Mutating a helical minibinder against a bacterial hemerythrin domain

The target was a hemerythrin domain-containing protein from an Elusimicrobiota bacterium, possibly represented by a single domain. The site lay mainly on helices, along the stretches from Glu59 to Glu79 and from Ala109 to Leu125, and mixed nonpolar side chains with charged ones.

Target sequence: MTISEFFQKDHREIDAIFEAIPFEQPQLGTPAFEEFDRRLERHIIWEEEILFPGVCAKEPCLAQGPIQVMKLEHVEIRERKAASLACLRAGDGAAARRHAKAMLETLAAHNMKEEQILYPACDELLDESERLALLSRVRASGERKAGG

Starting binder, 67 residues: KRRKKLERKIMKEFLRKIIKIMKKVAKEIKEHHHHHHHHHHRRRKIKRLRRDLRILIQFMLIDIANQ

Folding the sequences together gives this model.
């Protein structure tokens, strides 16, 4: 399995969770959003703690440009995610949807840069052994957090 | 807003890095023409630098298009 295949699959699964969130029914929407939040946070942590350091070690020219952009977008995504969830918990589905819409605009553009440029670059820069080792670390990280 | 100011600063860093890599490519190509017998190692270096440049330019173009 390539870096692109693994991380794009996670994007699709997270998209499906998001699309199913019933924002107009905050009592049902809150736990649905919490699952989206858990999965997206795991994805971001995998990238920032494992994927981005791995590719930057292989190609340092990415660290001060593309990777900085991606990390800044992660900050914005986290802020909107938190605001949307807080609105759902307060019973305000309309406000939650507005924050989630703004988040999705950034997230969609963010994911496009990853899928079209960064994930394929990771697959080009790492050989098969390096890719398998990196994905093994990602999977191990996810098992520890799921166990907690 | 203030986030846009930070984005502009990062874009300037992008351009600076692209220019720096373009200069390295030009230097490596010039040295390649001067060293016929050592072209294998230099050709691999040029290939790597061109790949880096392609990645950075493609990323920047998509990022601008999403603005």
């Amino acid at each position: 399995m390539t870096i692109s295949e693994f991380f794009q699959k996670d994007h699709r699964e997270i998209d499906a969770i998001f699309e199913a969130i019933p924002f107009e029914q905050p009592q049902l929407g809150t736990p649905a959003f919490e699952e989206f939040d858990r999965r997206l946070e795991r994805h971001i942590i995998w990238e920032e703690e494992i994927l981005f350091p791995g590719v930057c070690a292989k190609e340092p020219c990415l660290a001060q440009g593309p990777i900085q952009v991606m990390k800044l977008e992660h900050v914005e995504i986290r802020e909107r995610k938190a605001a949307s969830l807080a609105c759902l918990r307060a019973g305000d589905g309309a406000a939650a949807r507005r924050h989630a819409k703004a988040m999705l605009e950034t997230l969609a553009a963010h994911n496009m840069k990853e899928e079209q440029i960064l994930y394929p670059a990771c697959d080009e820069l790492l050989d098969e052994s390096e890719r398998l080792a990196l994905l093994s670390r990602v999977r191990a990280s996810g098992e520890r957090k799921a166990g907690g | 807003k203030r986030r846009k100011k930070l984005e502009r600063k990062i874009m300037k860093e992008f351009l600076r890095k692209i220019i720096k890599i373009m200069k390295k490519v030009a230097k490596e190509i010039k040295e390649h023409h001067h060293h016929h017998h050592h072209h294998h190692h230099r050709r691999r270096k040029i290939k790597r630098l061109r790949r880096d440049l392609r990645i950075l330019i493609q990323f920047m173009l998509i990022d601008i298009a999403n603005q």

All structures were computed, and every statement about binding rests on a prediction of the interface, not on a measurement. Each trial mutated the current lead, the best design up to that point, and was compared with it.

The first trial, F59K, replaced a phenylalanine in the binder's second helix that rested against target Pro66, Val69, Met70, Lys113, Ile117 and Leu118. Incorporating it was predicted to reduce affinity, and the starting design remained the lead. The variant could not be placed reliably, probably because a charged amine is a poor substitute for a ring in such nonpolar surroundings.

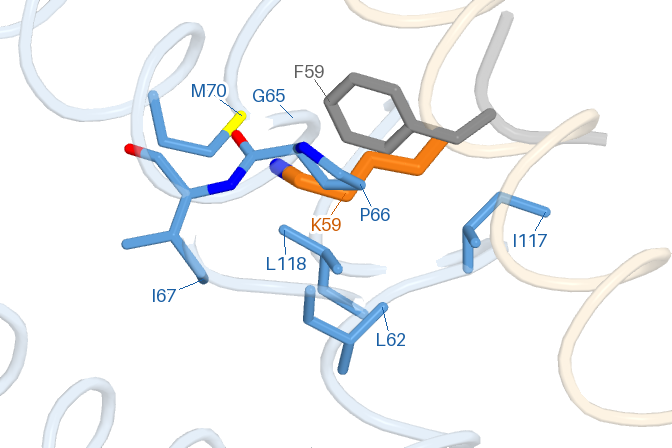
F59K overlaid on the earlier pose near target Pro66, Met70, Ile117 and Leu118, with the old side chain gray, the new one orange and target residues blue. Each close-up shows one of several predicted models, with close polar atoms joined by dashes; the description keeps to bonds found in a majority of the models.

F14M changed a residue of the first helix that lay against target Gly65 and Pro66. The variant's predicted engagement with the target intensified greatly, and it became the current lead. Met14 kept both contacts, while binder Ile10 reached Gly65 and binder Arg3 lost its salt bridge to target Glu76. Glycine leaves the backbone exposed, and a flexible methionine may have settled against it more closely than a rigid ring could.

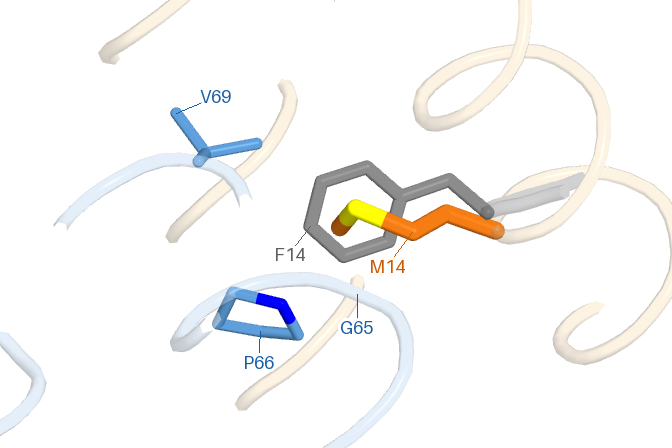
F14M beside target Gly65, Pro66 and Val69.

I21Y altered a first-helix residue with no consistent target contact. It was predicted to impair binding severely and was discarded. Tyr21 made no lasting contact either, but binder Met14 left target Pro66 and binder Arg51 left target Glu124, among other rearrangements. The effect was presumably indirect, perhaps through the packing of the binder's own helices.

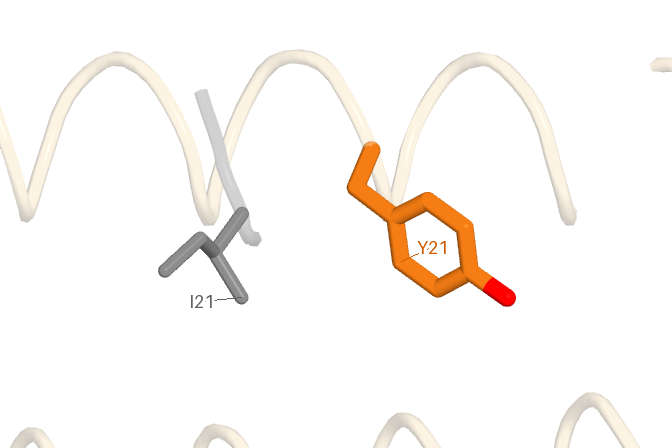
I21Y, with the old binder overlaid on the new pose and no target residue near enough to draw.

L56F enlarged a second-helix residue that touched target Pro66. Incorporating it lowered the predicted affinity, so Leu56 stayed. The ring retained Pro66 and also reached Cys61, which suggested that shape mattered more here than added contact.

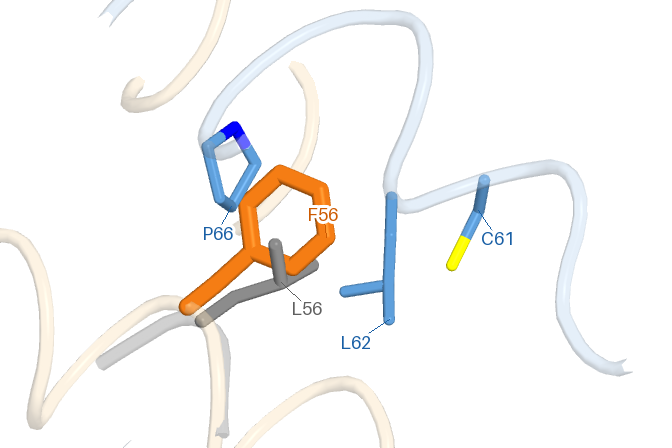
L56F among target Cys61, Leu62 and Pro66.

N66M acted near the binder's C terminus, where the asparagine met target Ala109. Engagement was predicted to remain about steady, and the lead was unchanged. The methionine extended to target Met112 as well, but this peripheral contact apparently added little.

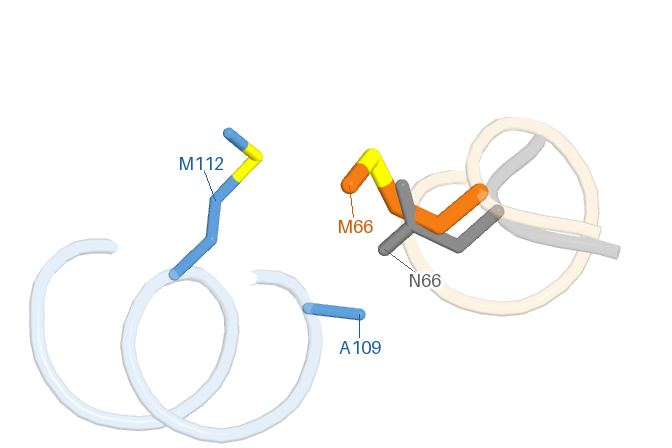
N66M next to target Ala109 and Met112.

I10M replaced a first-helix isoleucine lying against target Gly65 and Gln68. Modelled binding was much poorer, and the mutation was dropped. Met10 touched Gln68, Val69 and Leu72 but no longer Gly65. The compact, branched isoleucine probably fitted this spot better than a longer chain did.

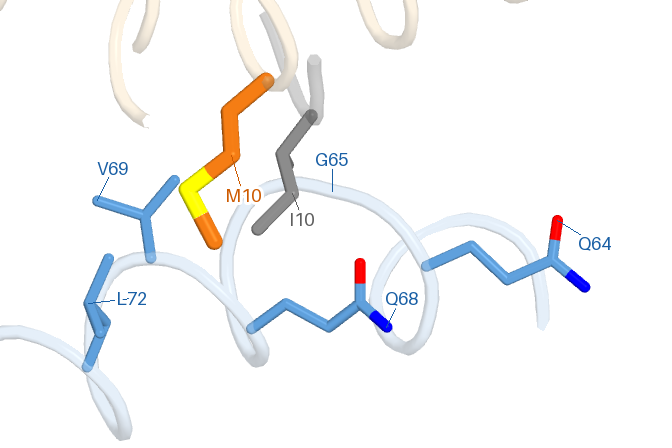
I10M with target Gln64, Gly65, Gln68, Val69 and Leu72.

Q58V shortened a second-helix residue that rested on target Ile117. The change was expected to reduce affinity and was not kept. Val58 still met Ile117, and binder Ile55 joined it, but binder Ile62 lost that contact and binder Asp63 no longer packed against target Lys113. Valine, which is less suited to helices, may have disturbed its neighbours.

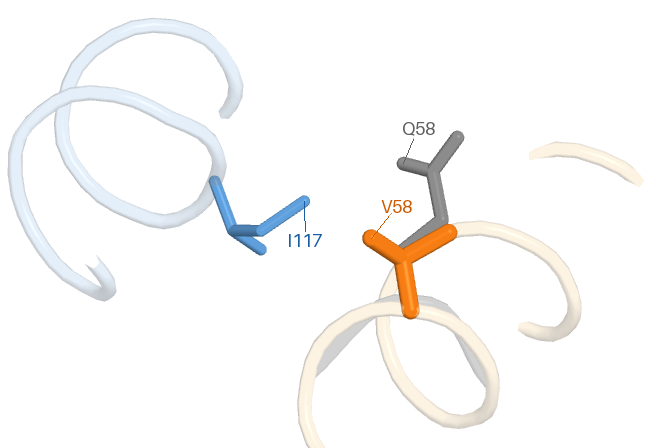
Q58V against target Ile117.

D52G removed a second-helix side chain that touched target Cys61 and Glu59, the latter sharing its negative charge. Predicted engagement strengthened, and F14M/D52G became the current lead. Gly52 only grazed those residues, while binder Ile55 gained target Leu62 and binder Leu56 gained Cys61. Relief of charge repulsion, room for a closer approach, or both could account for the gain.

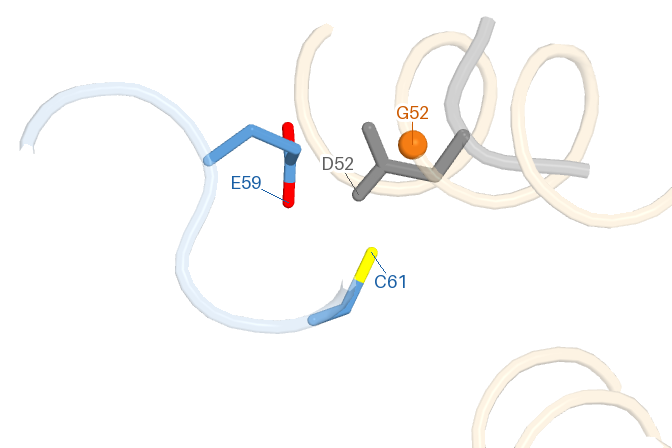
D52G near target Glu59 and Cys61.

K30H changed a first-helix lysine that had no regular contact with the target. It left predicted binding essentially where it was and was not adopted. The histidine likewise stayed off the interface, consistent with a position that contributed little.

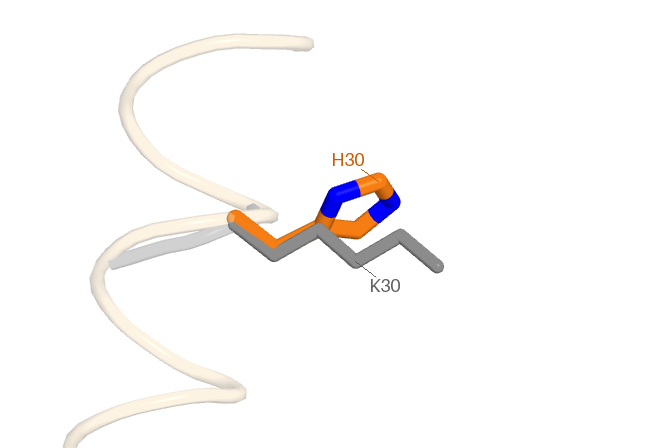
K30H, with no target residue close enough to be shown.

L56R introduced a charge where the binder's leucine now sat against target Cys61, Leu62 and Pro66. Incorporating it sharply reduced the predicted affinity, and leucine was retained. No dependable pose emerged. Together with L56F, this implied a nonpolar niche of limited size that tolerated a bulky charged group especially badly.

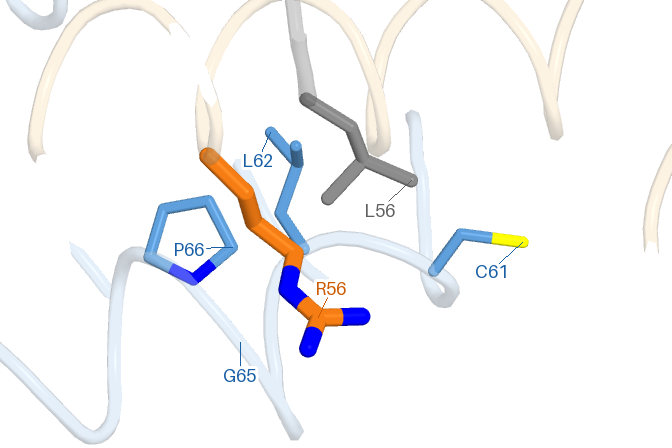
L56R at target Cys61, Leu62, Gly65 and Pro66.

F59M returned to the binder phenylalanine spanning target Pro66, Val69, Met70, Lys113, Ile117 and Leu118. The variant's modelled engagement faded markedly, and it was set aside. Met59 kept these partners except Val69, while binder Met14 lost Pro66 and binder Lys17 lost Cys61. Nonpolar character alone seemed insufficient without the breadth of the ring.

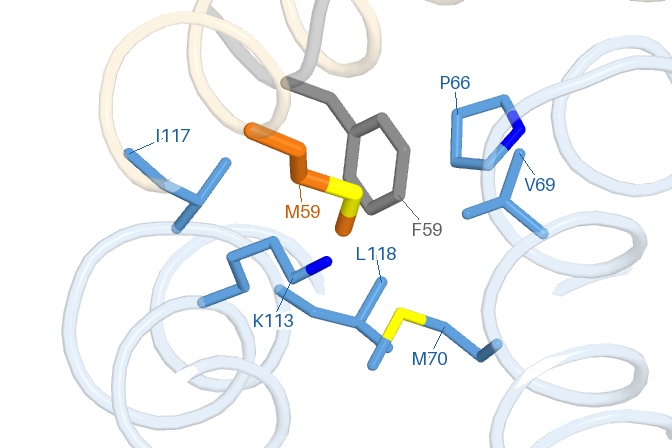
F59M surrounded by target Pro66, Val69, Met70, Lys113, Ile117 and Leu118.

I10R replaced the binder isoleucine, which in the current lead touched target Gly65, Gln68 and Val69. It was predicted to impair binding and was not carried forward. The binder shifted, with Arg10 forming a salt bridge to target Glu76 and a hydrogen bond to Thr106, while binder Met14 came away from Gly65 and Pro66. The new polar bonds apparently did not repay the lost packing, and once again a longer side chain at this position had left Gly65.

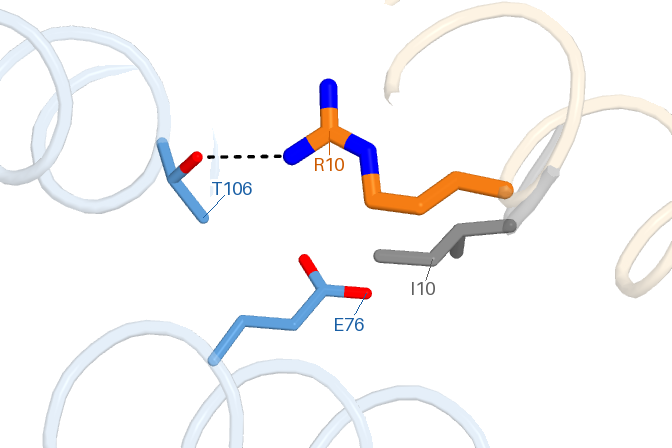
I10R with target Glu76 and Thr106, the old binder overlaid on the new pose.

I55V trimmed a methylene group from a second-helix residue touching target Leu62 and Ala121. Computed affinity fell, so Ile55 was kept. Valine reached the same partners but presumably filled the space between them less completely.

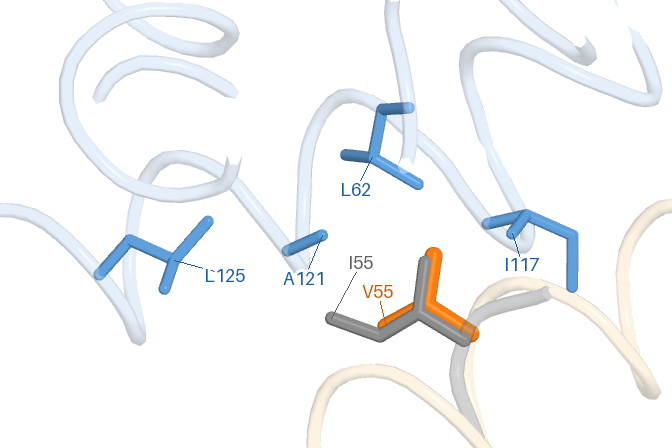
I55V among target Leu62, Ile117, Ala121 and Leu125.

R48I changed a second-helix arginine that only brushed target Glu59. Predicted engagement weakened greatly, and the lead stood. Ile48 was similarly marginal, while binder Lys17 lost target Cys61 and binder Arg51 lost target Glu124. A positive charge near Glu59 may have helped at a distance, although the contacts did not explain so large an effect.

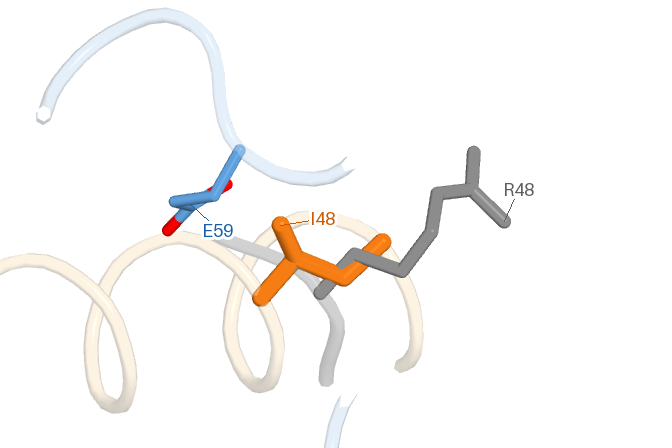
R48I near target Glu59.

F59V put a small branched residue in place of the binder ring that covered target Pro66, Met70, Ile117 and their neighbours. It was predicted to impair binding heavily and was rejected. The model gave no trustworthy placement, probably because valine was too short to bridge the two stretches of the site.

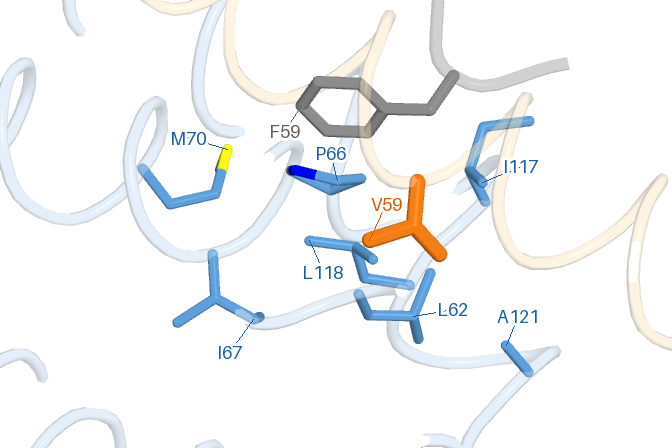
F59V overlaid on the earlier pose, with target Leu62, Pro66, Ile67, Met70, Ile117, Leu118 and Ala121.

K17M removed the charge from a first-helix residue lying against target Cys61. Incorporating it boosted the predicted affinity, making F14M/K17M/D52G the current lead. Met17 made only glancing contact with Cys61, so new packing did not explain the gain. A neutral side chain may simply have been easier to shield from water at the edge of the interface.

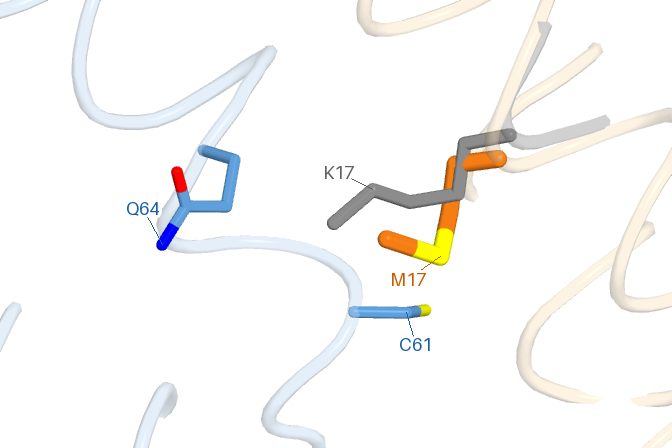
K17M beside target Cys61 and Gln64.

F59M was then tried in this new background, where the binder's phenylalanine held the same partners, including target Pro66, Val69 and Leu118. Engagement was again predicted to fade greatly, and Phe59 was retained. Met59 once more missed Val69, and this time the pose moved, with binder Arg3 and Leu6 leaving target Leu72 and binder Ile10 leaving Gly65. The ring thus appeared to help position the whole binder.

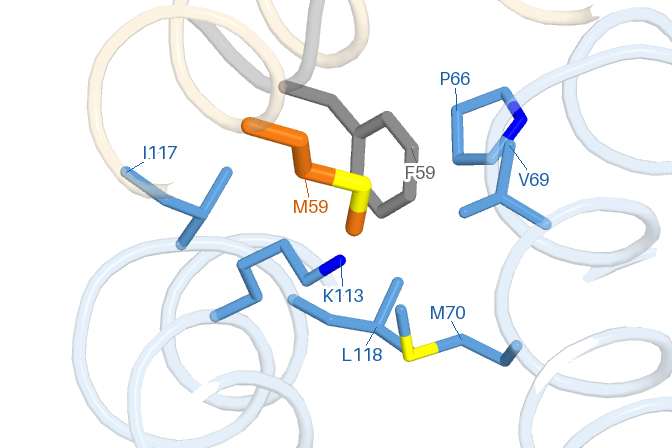
F59M with target Pro66, Val69, Met70, Lys113, Ile117 and Leu118.

The best design overall was F14M/K17M/D52G, which was predicted to bind far better than the starting design and had a confidently modelled interface.

Final sequence: KRRKKLERKIMKEMLRMIIKIMKKVAKEIKEHHHHHHHHHHRRRKIKRLRRGLRILIQFMLIDIANQ

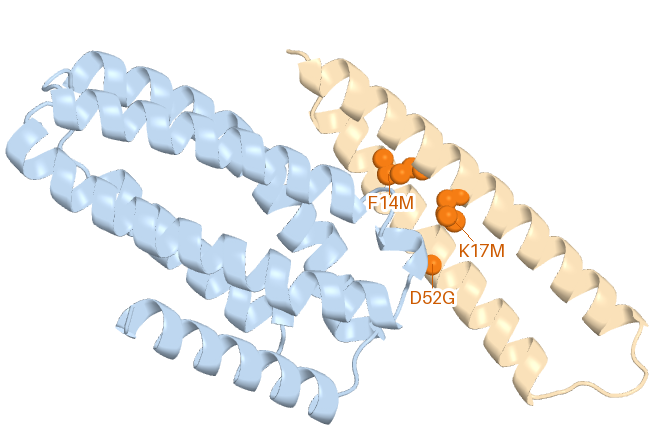
The final complex, with the target pale blue, the binder pale orange and the side chains that differ from the start as orange spheres.

The predictions favored a closely fitted nonpolar core centred on target Pro66. On the binder's second helix, they called for phenylalanine at position 59, reaching from Pro66, Val69 and Met70 across to Ile117 and Leu118, with isoleucine at 55 against Leu62 and Ala121 and leucine at 56 against Cys61, Leu62 and Pro66. On the first helix, they preferred branched isoleucine at 10 and flexible methionine at 14 over the surface around Gly65. Near target Glu59 and Cys61, they favored glycine over aspartate at binder position 52, methionine over lysine at 17, and keeping Arg48. Binder positions 30 and 66 tolerated the single substitutions tried. The changes to avoid, according to the models, were positive charges at 10, 56 or 59, smaller side chains at 55 or 59, longer or bulkier ones at 10, 21 or 56, and valine in place of Gln58.